# Reading a minibinder's interface with FlgN

A lone methionine marks one end of the site on FlgN from Tepidibacter, a largely helical surface where leucines, isoleucines and valines lie among charged and polar residues. Our binder is an 85-residue helical miniprotein. Every structure and outcome here is a computed prediction, and none comes from an experiment.

Target sequence: MNIRELINFLIQITQKKYNLMNEIYEISKMQKIELENNNVDLLLRHVEEKQEKIEEVNELDKKFYSIYIKLKEELGIIDIENIDTKKYPEIKELKNQVGNILDVIKKIDELDKINNNKVKEELDKVKEELNKVRNNKKNLKNGARAYKGYNSRYNHAQGVFVDYKK

Starting binder: MSKEEKEKLEKLYKAVKKAIDNEDYEEAKKLLEKAFEKGDVNAVEFAERFKKDYEGGDEIIKLGVKLVIFLAVLVELKNLSKLLI

In silico complex, binder last:
């Protein structure tokens, strides 16, 4: 592959990555709604879809890096900033596309921080509800023991039912 | 899934199930957080299996399923933010 073909392939990879990142952002927006609506089944499915798209991004990043190394070797450069943009104007488009990706990453990060906090809140609510159920079960057992002992005593000894706090 | 991964999943699953059956929800939470954060077990795979096996359970079991799902989501969201940087 010649130098221009390498640069164009980097641009194609970056465009595919940009599209995947926007899809990830859309999933994060759906997850916000699912958290608000307590739709945990759909929430979990969207975590799975998001992970699949992240794996696709990781594969694109590996391919990008491989081609970028070849480009640096062919040009004898250390850094993309050293590429002569007058000789290779396509580098300007590549840099612009990387900037677009960074903007989407920022949006995803901000939204996922919000979703992370909401998940923590919902987790605390589940823990509180579990504690309430556990405490109610304990209280019912204690009341049943007291009632059973009370009835057993009165059935054998007195036959008159006494008011019972529970 | 490798043999080692399958064995770690089964071991965690049995420990978490035992903890939930014993109403030790803090122990279940600790086991899940540790395993999911270390990457010993895929959180989504665990949550899907747990949800499936406990369909139609009582109120306590249904809350336990929610606990597992939210912990899996929380860990995956934390891992996602690390990958996107």

The binder's fourth helix supplies most of the starting interface, with its third helix alongside. Each round mutates the best design so far and is judged against it.

## Round 1: Phe70→Ile

Phe70→Ile is a predicted loss for binding. On the binder's fourth helix, Phe70 nestles among target Val40, Leu43, Val119, Glu122, Leu123 and Val126, tying together two distant stretches of the chain. With isoleucine, no reliable pose emerges. Isoleucine is still hydrophobic, so its shape, branched close to the backbone, may be the trouble. Phe70 stays.

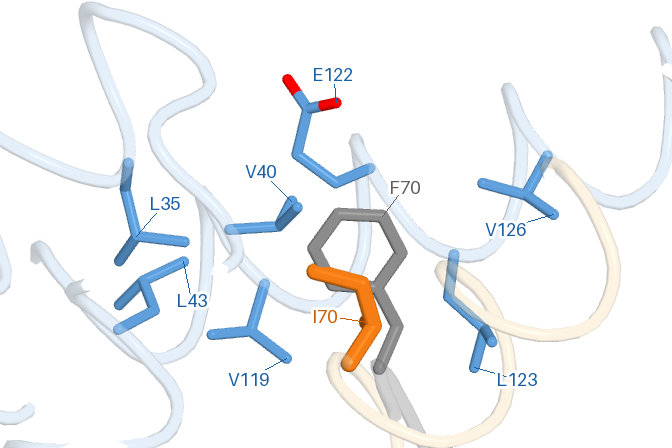
Phe70→Ile, with the old side chain gray, the new one orange, and target residues including Val40, Val119 and Leu123 blue. These views use one predicted model apiece and draw its polar contacts as dashes; the text counts only contacts that most of the models share.

## Round 2: Lys51→Gln, Lys66→Trp, Leu80→Trp

Following Lys51→Gln, Lys66→Trp and Leu80→Trp, the binder is predicted to bind far more weakly. Its third-helix Lys51 ordinarily forms a salt bridge with target Asp41, while fourth-helix Lys66 and Leu80 rest against target Val126 and Ile54. The variant cannot be placed with confidence and is dropped. Lost charge pairing or crowding by either tryptophan could be responsible.

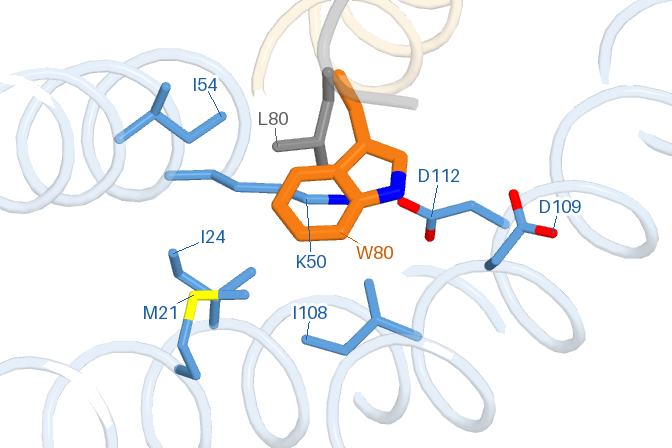
Leu80→Trp near target Ile24, Lys50 and Ile54.

## Round 3: Lys66→Arg

Carrying Lys66→Arg, the binder is expected to bind about as well as the best design so far. Both side chains lie against target Val126, so one long, positively charged residue apparently stands in for the other. Lys66 is retained.

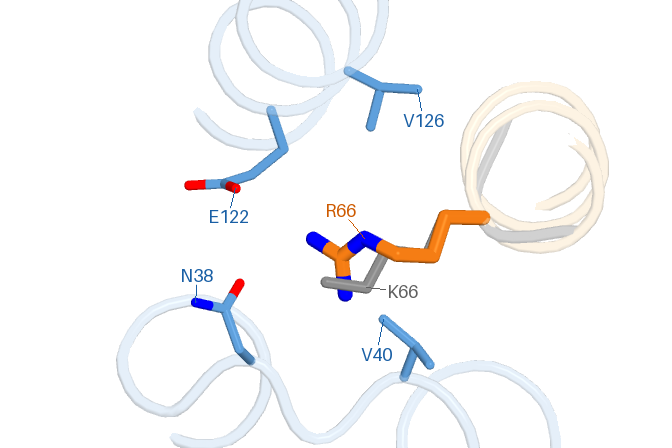
Lys66→Arg beside target Asn38, Val40, Glu122 and Val126.

## Round 4: Leu63→Arg

Leu63→Arg makes this a poorer predicted binder than the best design so far. Early in the binder's fourth helix, Leu63 contacts target Glu129 and Leu130. Arginine could in principle pair with the glutamate, but the variant finds no dependable pose. Compact nonpolar packing probably matters more here, and Leu63 stays.

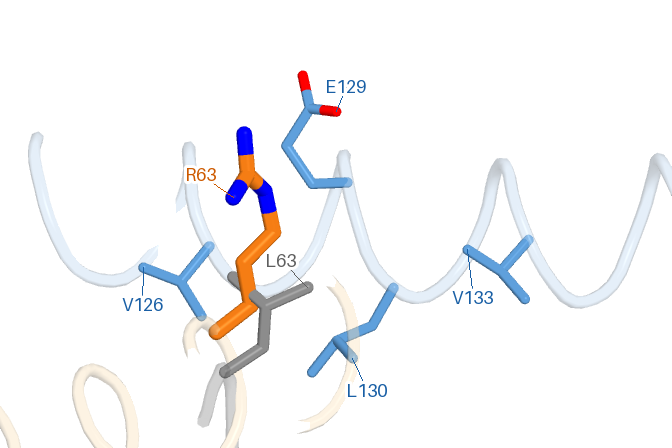
Leu63→Arg among target Val126, Glu129, Leu130 and Val133.

## Round 5: Glu48→Lys

Owing to Glu48→Lys, the modelled complex strengthens. The binder's original glutamate, on the third helix, leans on target Leu44. Lysine keeps that contact and adds packing and a salt bridge with the target's own Glu48. That attraction likely explains the gain, even though binder Glu45 now sits near the same negative charge. Lys48 is carried forward.

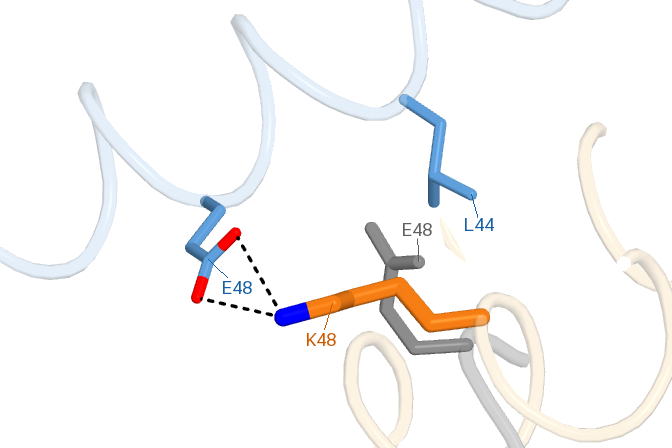
Binder Glu48→Lys facing target Leu44 and Glu48.

## Round 6: Phe70→Arg, Leu74→Lys, Leu83→Met

With Phe70→Arg, Leu74→Lys and Leu83→Met introduced, predicted affinity falls sharply. Binder Phe70 and Leu74 both cover target Val119, with Leu74 also reaching target Lys120, and binder Leu83 meets target Ile54. The variant has no trustworthy pose and is set aside. I suspect the cost of putting positive charges against a hydrophobic patch, though the mutations cannot be judged separately.

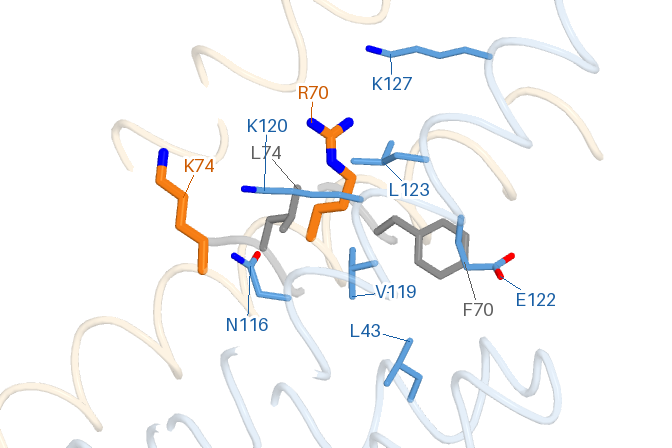
Phe70→Arg and Leu74→Lys, laid onto the earlier design's pose, near target Val119, Lys120 and Leu123.

## Round 7: Arg49→Tyr, Tyr54→Trp, Leu84→Trp

Together, Arg49→Tyr, Tyr54→Trp and Leu84→Trp are predicted to be roughly binding-neutral. On the binder's third helix, position 49 makes no lasting contact either way, and position 54 goes from none to grazing target Val40. At the end of the fourth helix, Trp84 keeps leucine's contact with target Met21 and extends to Ile105 and Ile108. Losses elsewhere, including the salt bridge from binder Glu23 to target Lys137, may offset the extra packing. None is kept.

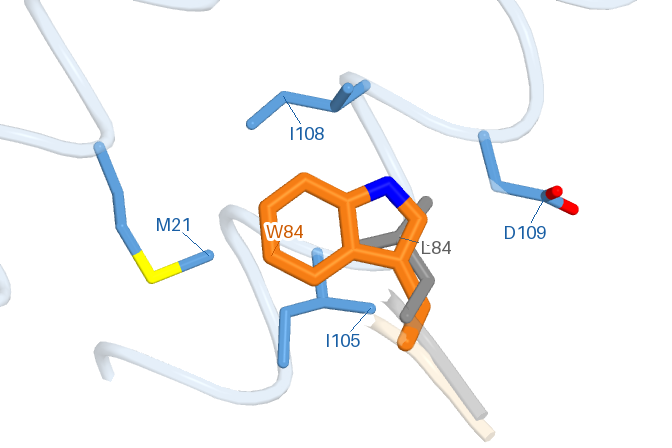
Leu84→Trp beside target Met21, Ile105 and Ile108.

## Round 8: Leu63→Glu, Phe70→Asp, Glu76→Asp

After Leu63→Glu, Phe70→Asp and Glu76→Asp, computed binding is much weaker. The first two replace hydrophobic binder residues with acids near target Glu129 and Glu122, respectively. The third shortens a fourth-helix side chain that rests on target Val47 and Gln51. No convincing pose remains, so repulsion and lost packing are only plausible causes. The variant is discarded.

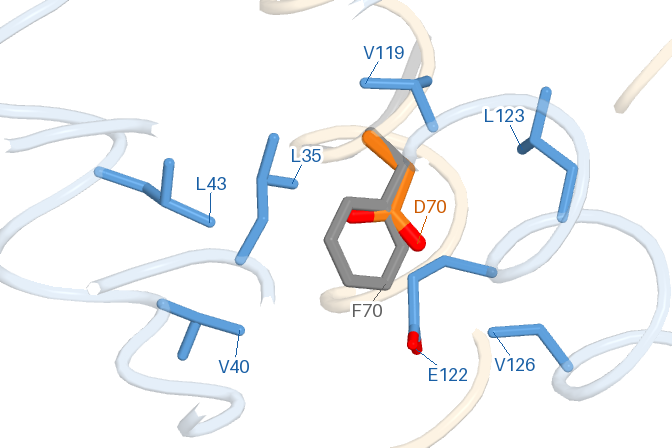
Phe70→Asp among target Leu43, Val119, Glu122 and Leu123.

## Round 9: Leu77→Asn

Relative to the best design so far, Leu77→Asn gives a far better predicted binder. On the binder's fourth helix, Leu77 presses against a polar patch of target Asp112, Asn115 and Asn116. Asparagine stays against Asp112 and hydrogen-bonds to target Lys50 and Asn116, suggesting that its amide satisfies groups that leucine merely covers.

The pose also shifts, bringing binder Tyr25 onto target Val126 and Lys127 and binder Val44 onto target Gln51, so the benefit may not be entirely local. Asn77 joins Lys48 in the best design so far.

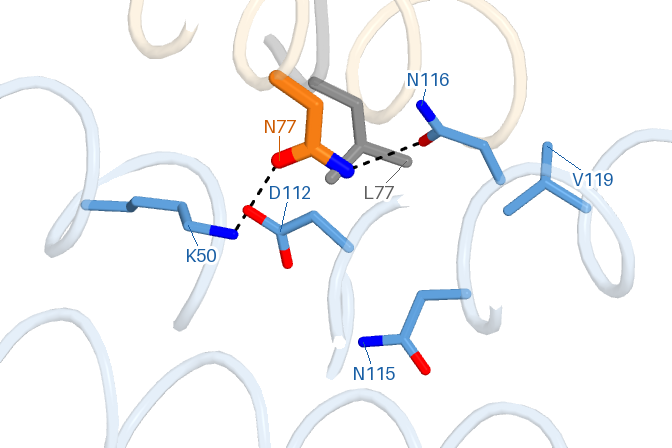
Leu77→Asn among target Lys50, Asp112, Asn115 and Asn116.

## Round 10: Ile85→Asn

The predicted complex weakens with Ile85→Asn. At the binder's C-terminus, isoleucine has no persistent target contact, and asparagine only brushes target Ile105 and Asp109. Far away, binder Tyr25 leaves target Val126 and Lys127, while binder Glu76 gains a hydrogen bond to target Gln51. The local contacts do not explain the loss. Ile85 stays.

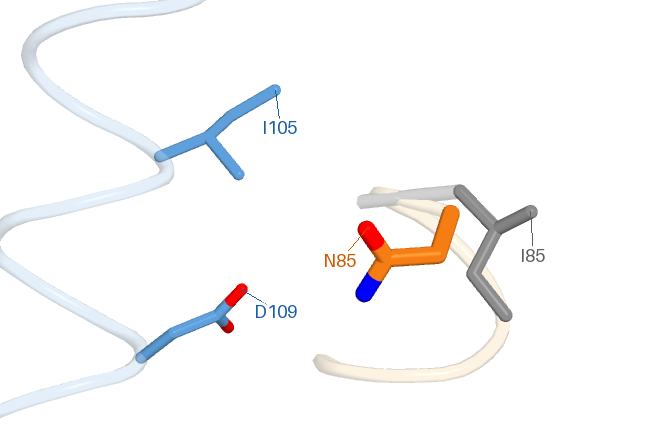
Ile85→Asn near target Ile105 and Asp109.

## Round 11: Asn22→Glu, Asp24→Glu, Leu71→Tyr

With Asn22→Glu, Asp24→Glu and Leu71→Tyr in place, modelled affinity drops steeply. Binder positions 22 and 24, on the first helix and following loop, lose their faint contacts with target Arg134. On the fourth helix, Tyr71 meets target Leu123 as leucine does. Its larger ring may fit less comfortably, but these modest changes hardly account for so large a loss. All three are left behind.

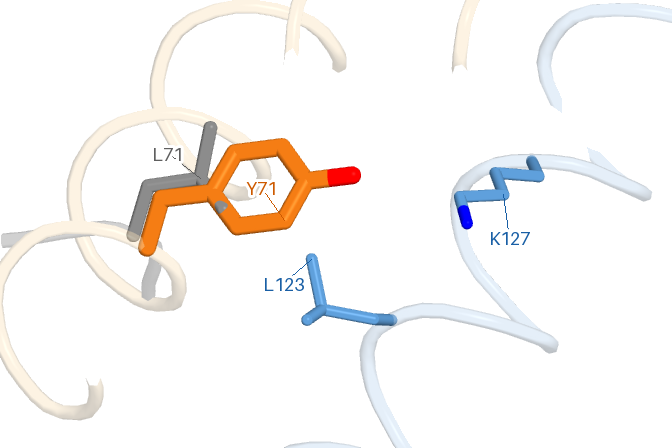
Leu71→Tyr beside target Leu123 and Lys127.

## Round 12: Glu76→Tyr

Glu76→Tyr is a large loss for predicted binding. Both side chains contact target Val47 and Gln51, but packing rearranges elsewhere. Despite some new contacts, binder Tyr25, Val44 and Lys51 lose packing against target Val126, Gln51 and Leu44, respectively. Perhaps the bulky ring disturbs how the helices seat. Glu76 is retained.

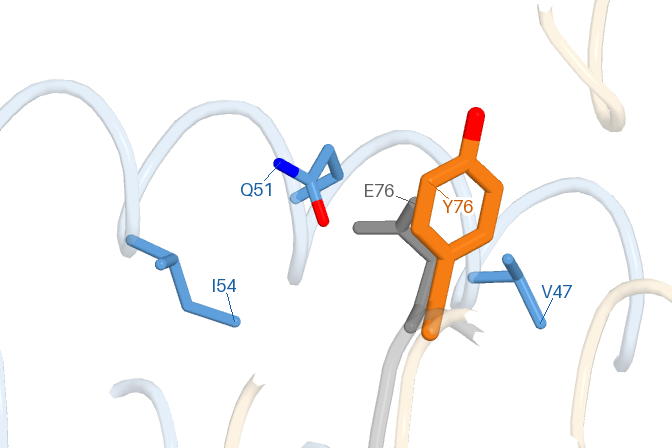
Glu76→Tyr near target Val47, Gln51 and Ile54.

## Round 13: Glu23→Tyr, Leu74→Tyr, Glu76→Asn

Following Glu23→Tyr, Leu74→Tyr and Glu76→Asn, the binder is expected to bind more weakly. Its loop residue 23 trades a salt bridge with target Lys137 for a hydrogen bond. Binder Tyr74 adds contact with target Lys120, and binder Asn76 hydrogen-bonds to target Gln51, but binder Phe70 comes off target Val119. The lost charge pair and central packing may outweigh the additions. Nothing is carried forward.

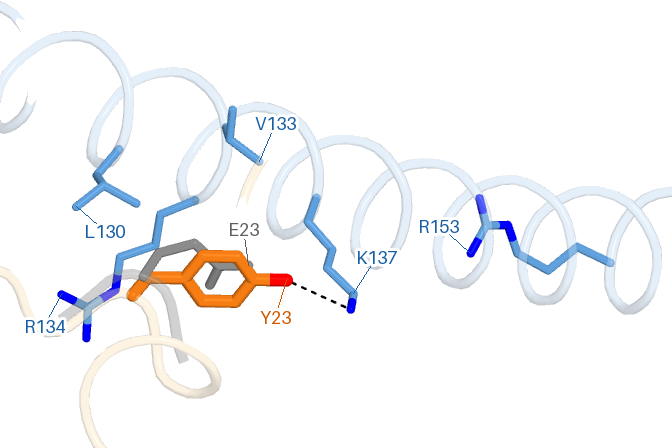
Glu23→Tyr near target Val133, Arg134 and Lys137.

## Round 14: Asn22→Trp

Carrying Asn22→Trp, the binder is predicted to bind much like the best design so far. Either side chain only skims target Arg134, so this first-helix position seems too peripheral for added bulk to matter. Asn22 stays.

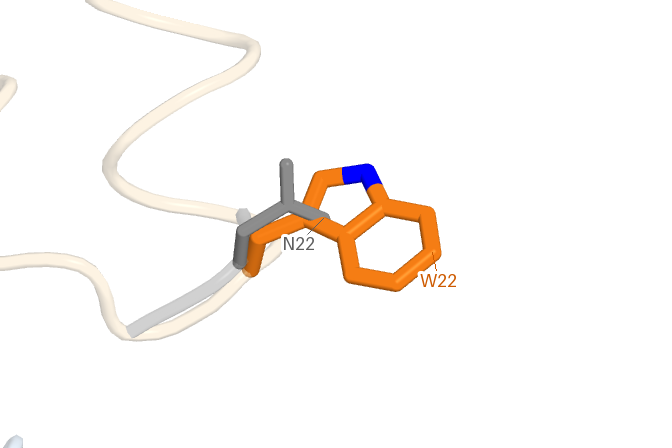
Asn22→Trp, with no target residue close enough to be drawn.

## Round 15: Gly64→Leu, Phe70→Leu, Glu76→Val

Gly64→Leu, Phe70→Leu and Glu76→Val make a better predicted binder than the best design so far. All lie on the fourth helix. Leu64 lightly touches target Leu130, where glycine has no stable contact. Leu70 keeps target Val119, Glu122 and Leu123 but gives up the ring's wider reach. Val76 retains target Val47 and Gln51 and adds Lys50, perhaps suiting that surface because it is compact and nonpolar.

Elsewhere, binder Glu26 and Glu33 gain salt bridges to target Arg134 and Lys127, and binder Lys66 hydrogen-bonds to target Asn38, while binder Tyr25 loses packing. No single mutation can take the credit, and all three are kept.

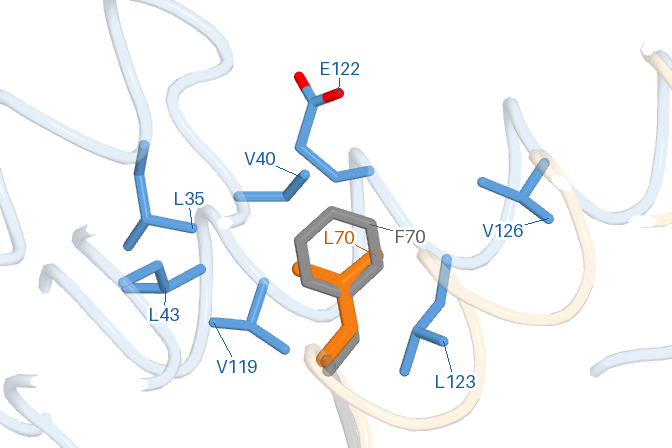
Phe70→Leu among target Val40, Leu43, Val119, Glu122 and Leu123.

## The best design overall

The round 15 design carries Glu48→Lys, Gly64→Leu, Phe70→Leu, Glu76→Val and Leu77→Asn. It is predicted to bind far better than the start, with a confidently modelled interface.

Final binder: MSKEEKEKLEKLYKAVKKAIDNEDYEEAKKLLEKAFEKGDVNAVEFAKRFKKDYEGGDEIIKLLVKLVILLAVLVVNKNLSKLLI

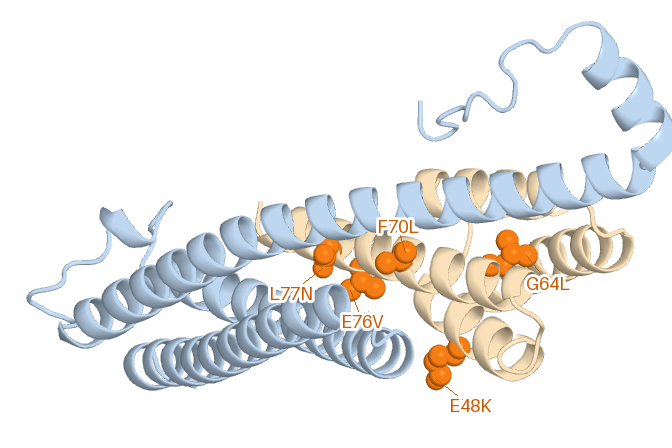
The final complex, with the target pale blue, the binder pale orange, and side chains that differ from the start as orange spheres.

## What this target wants from a binder

The predictions favor a long, mostly aliphatic helix face. Binder Leu63, Leu67, Leu70, Leu71 and Leu74 follow the target from Val119 to Leu130. Binder Ile69, Val73 and Val76 cover the target's Val40 to Val47 stretch, and binder Leu80, Leu83 and Leu84 continue toward target Ile54 and Met21.

They also favor a polar interruption in that face, with asparagine at binder position 77 linking target Lys50 and Asn116. Around the edges they favor complementary charges: binder Lys48 and Lys51 opposite target Glu48 and Asp41, and binder Glu26 and Glu33 opposite target Arg134 and Lys127. Of these charges, only Lys48 is tested alone.

Single mutations argue against arginine at binder position 63, isoleucine at 70, tyrosine at 76 and, for unclear reasons, asparagine at 85. Combined mutations suggest, less firmly, keeping charge away from 70 and 74, using leucine or phenylalanine at 70, and choosing a compact nonpolar side chain at 76.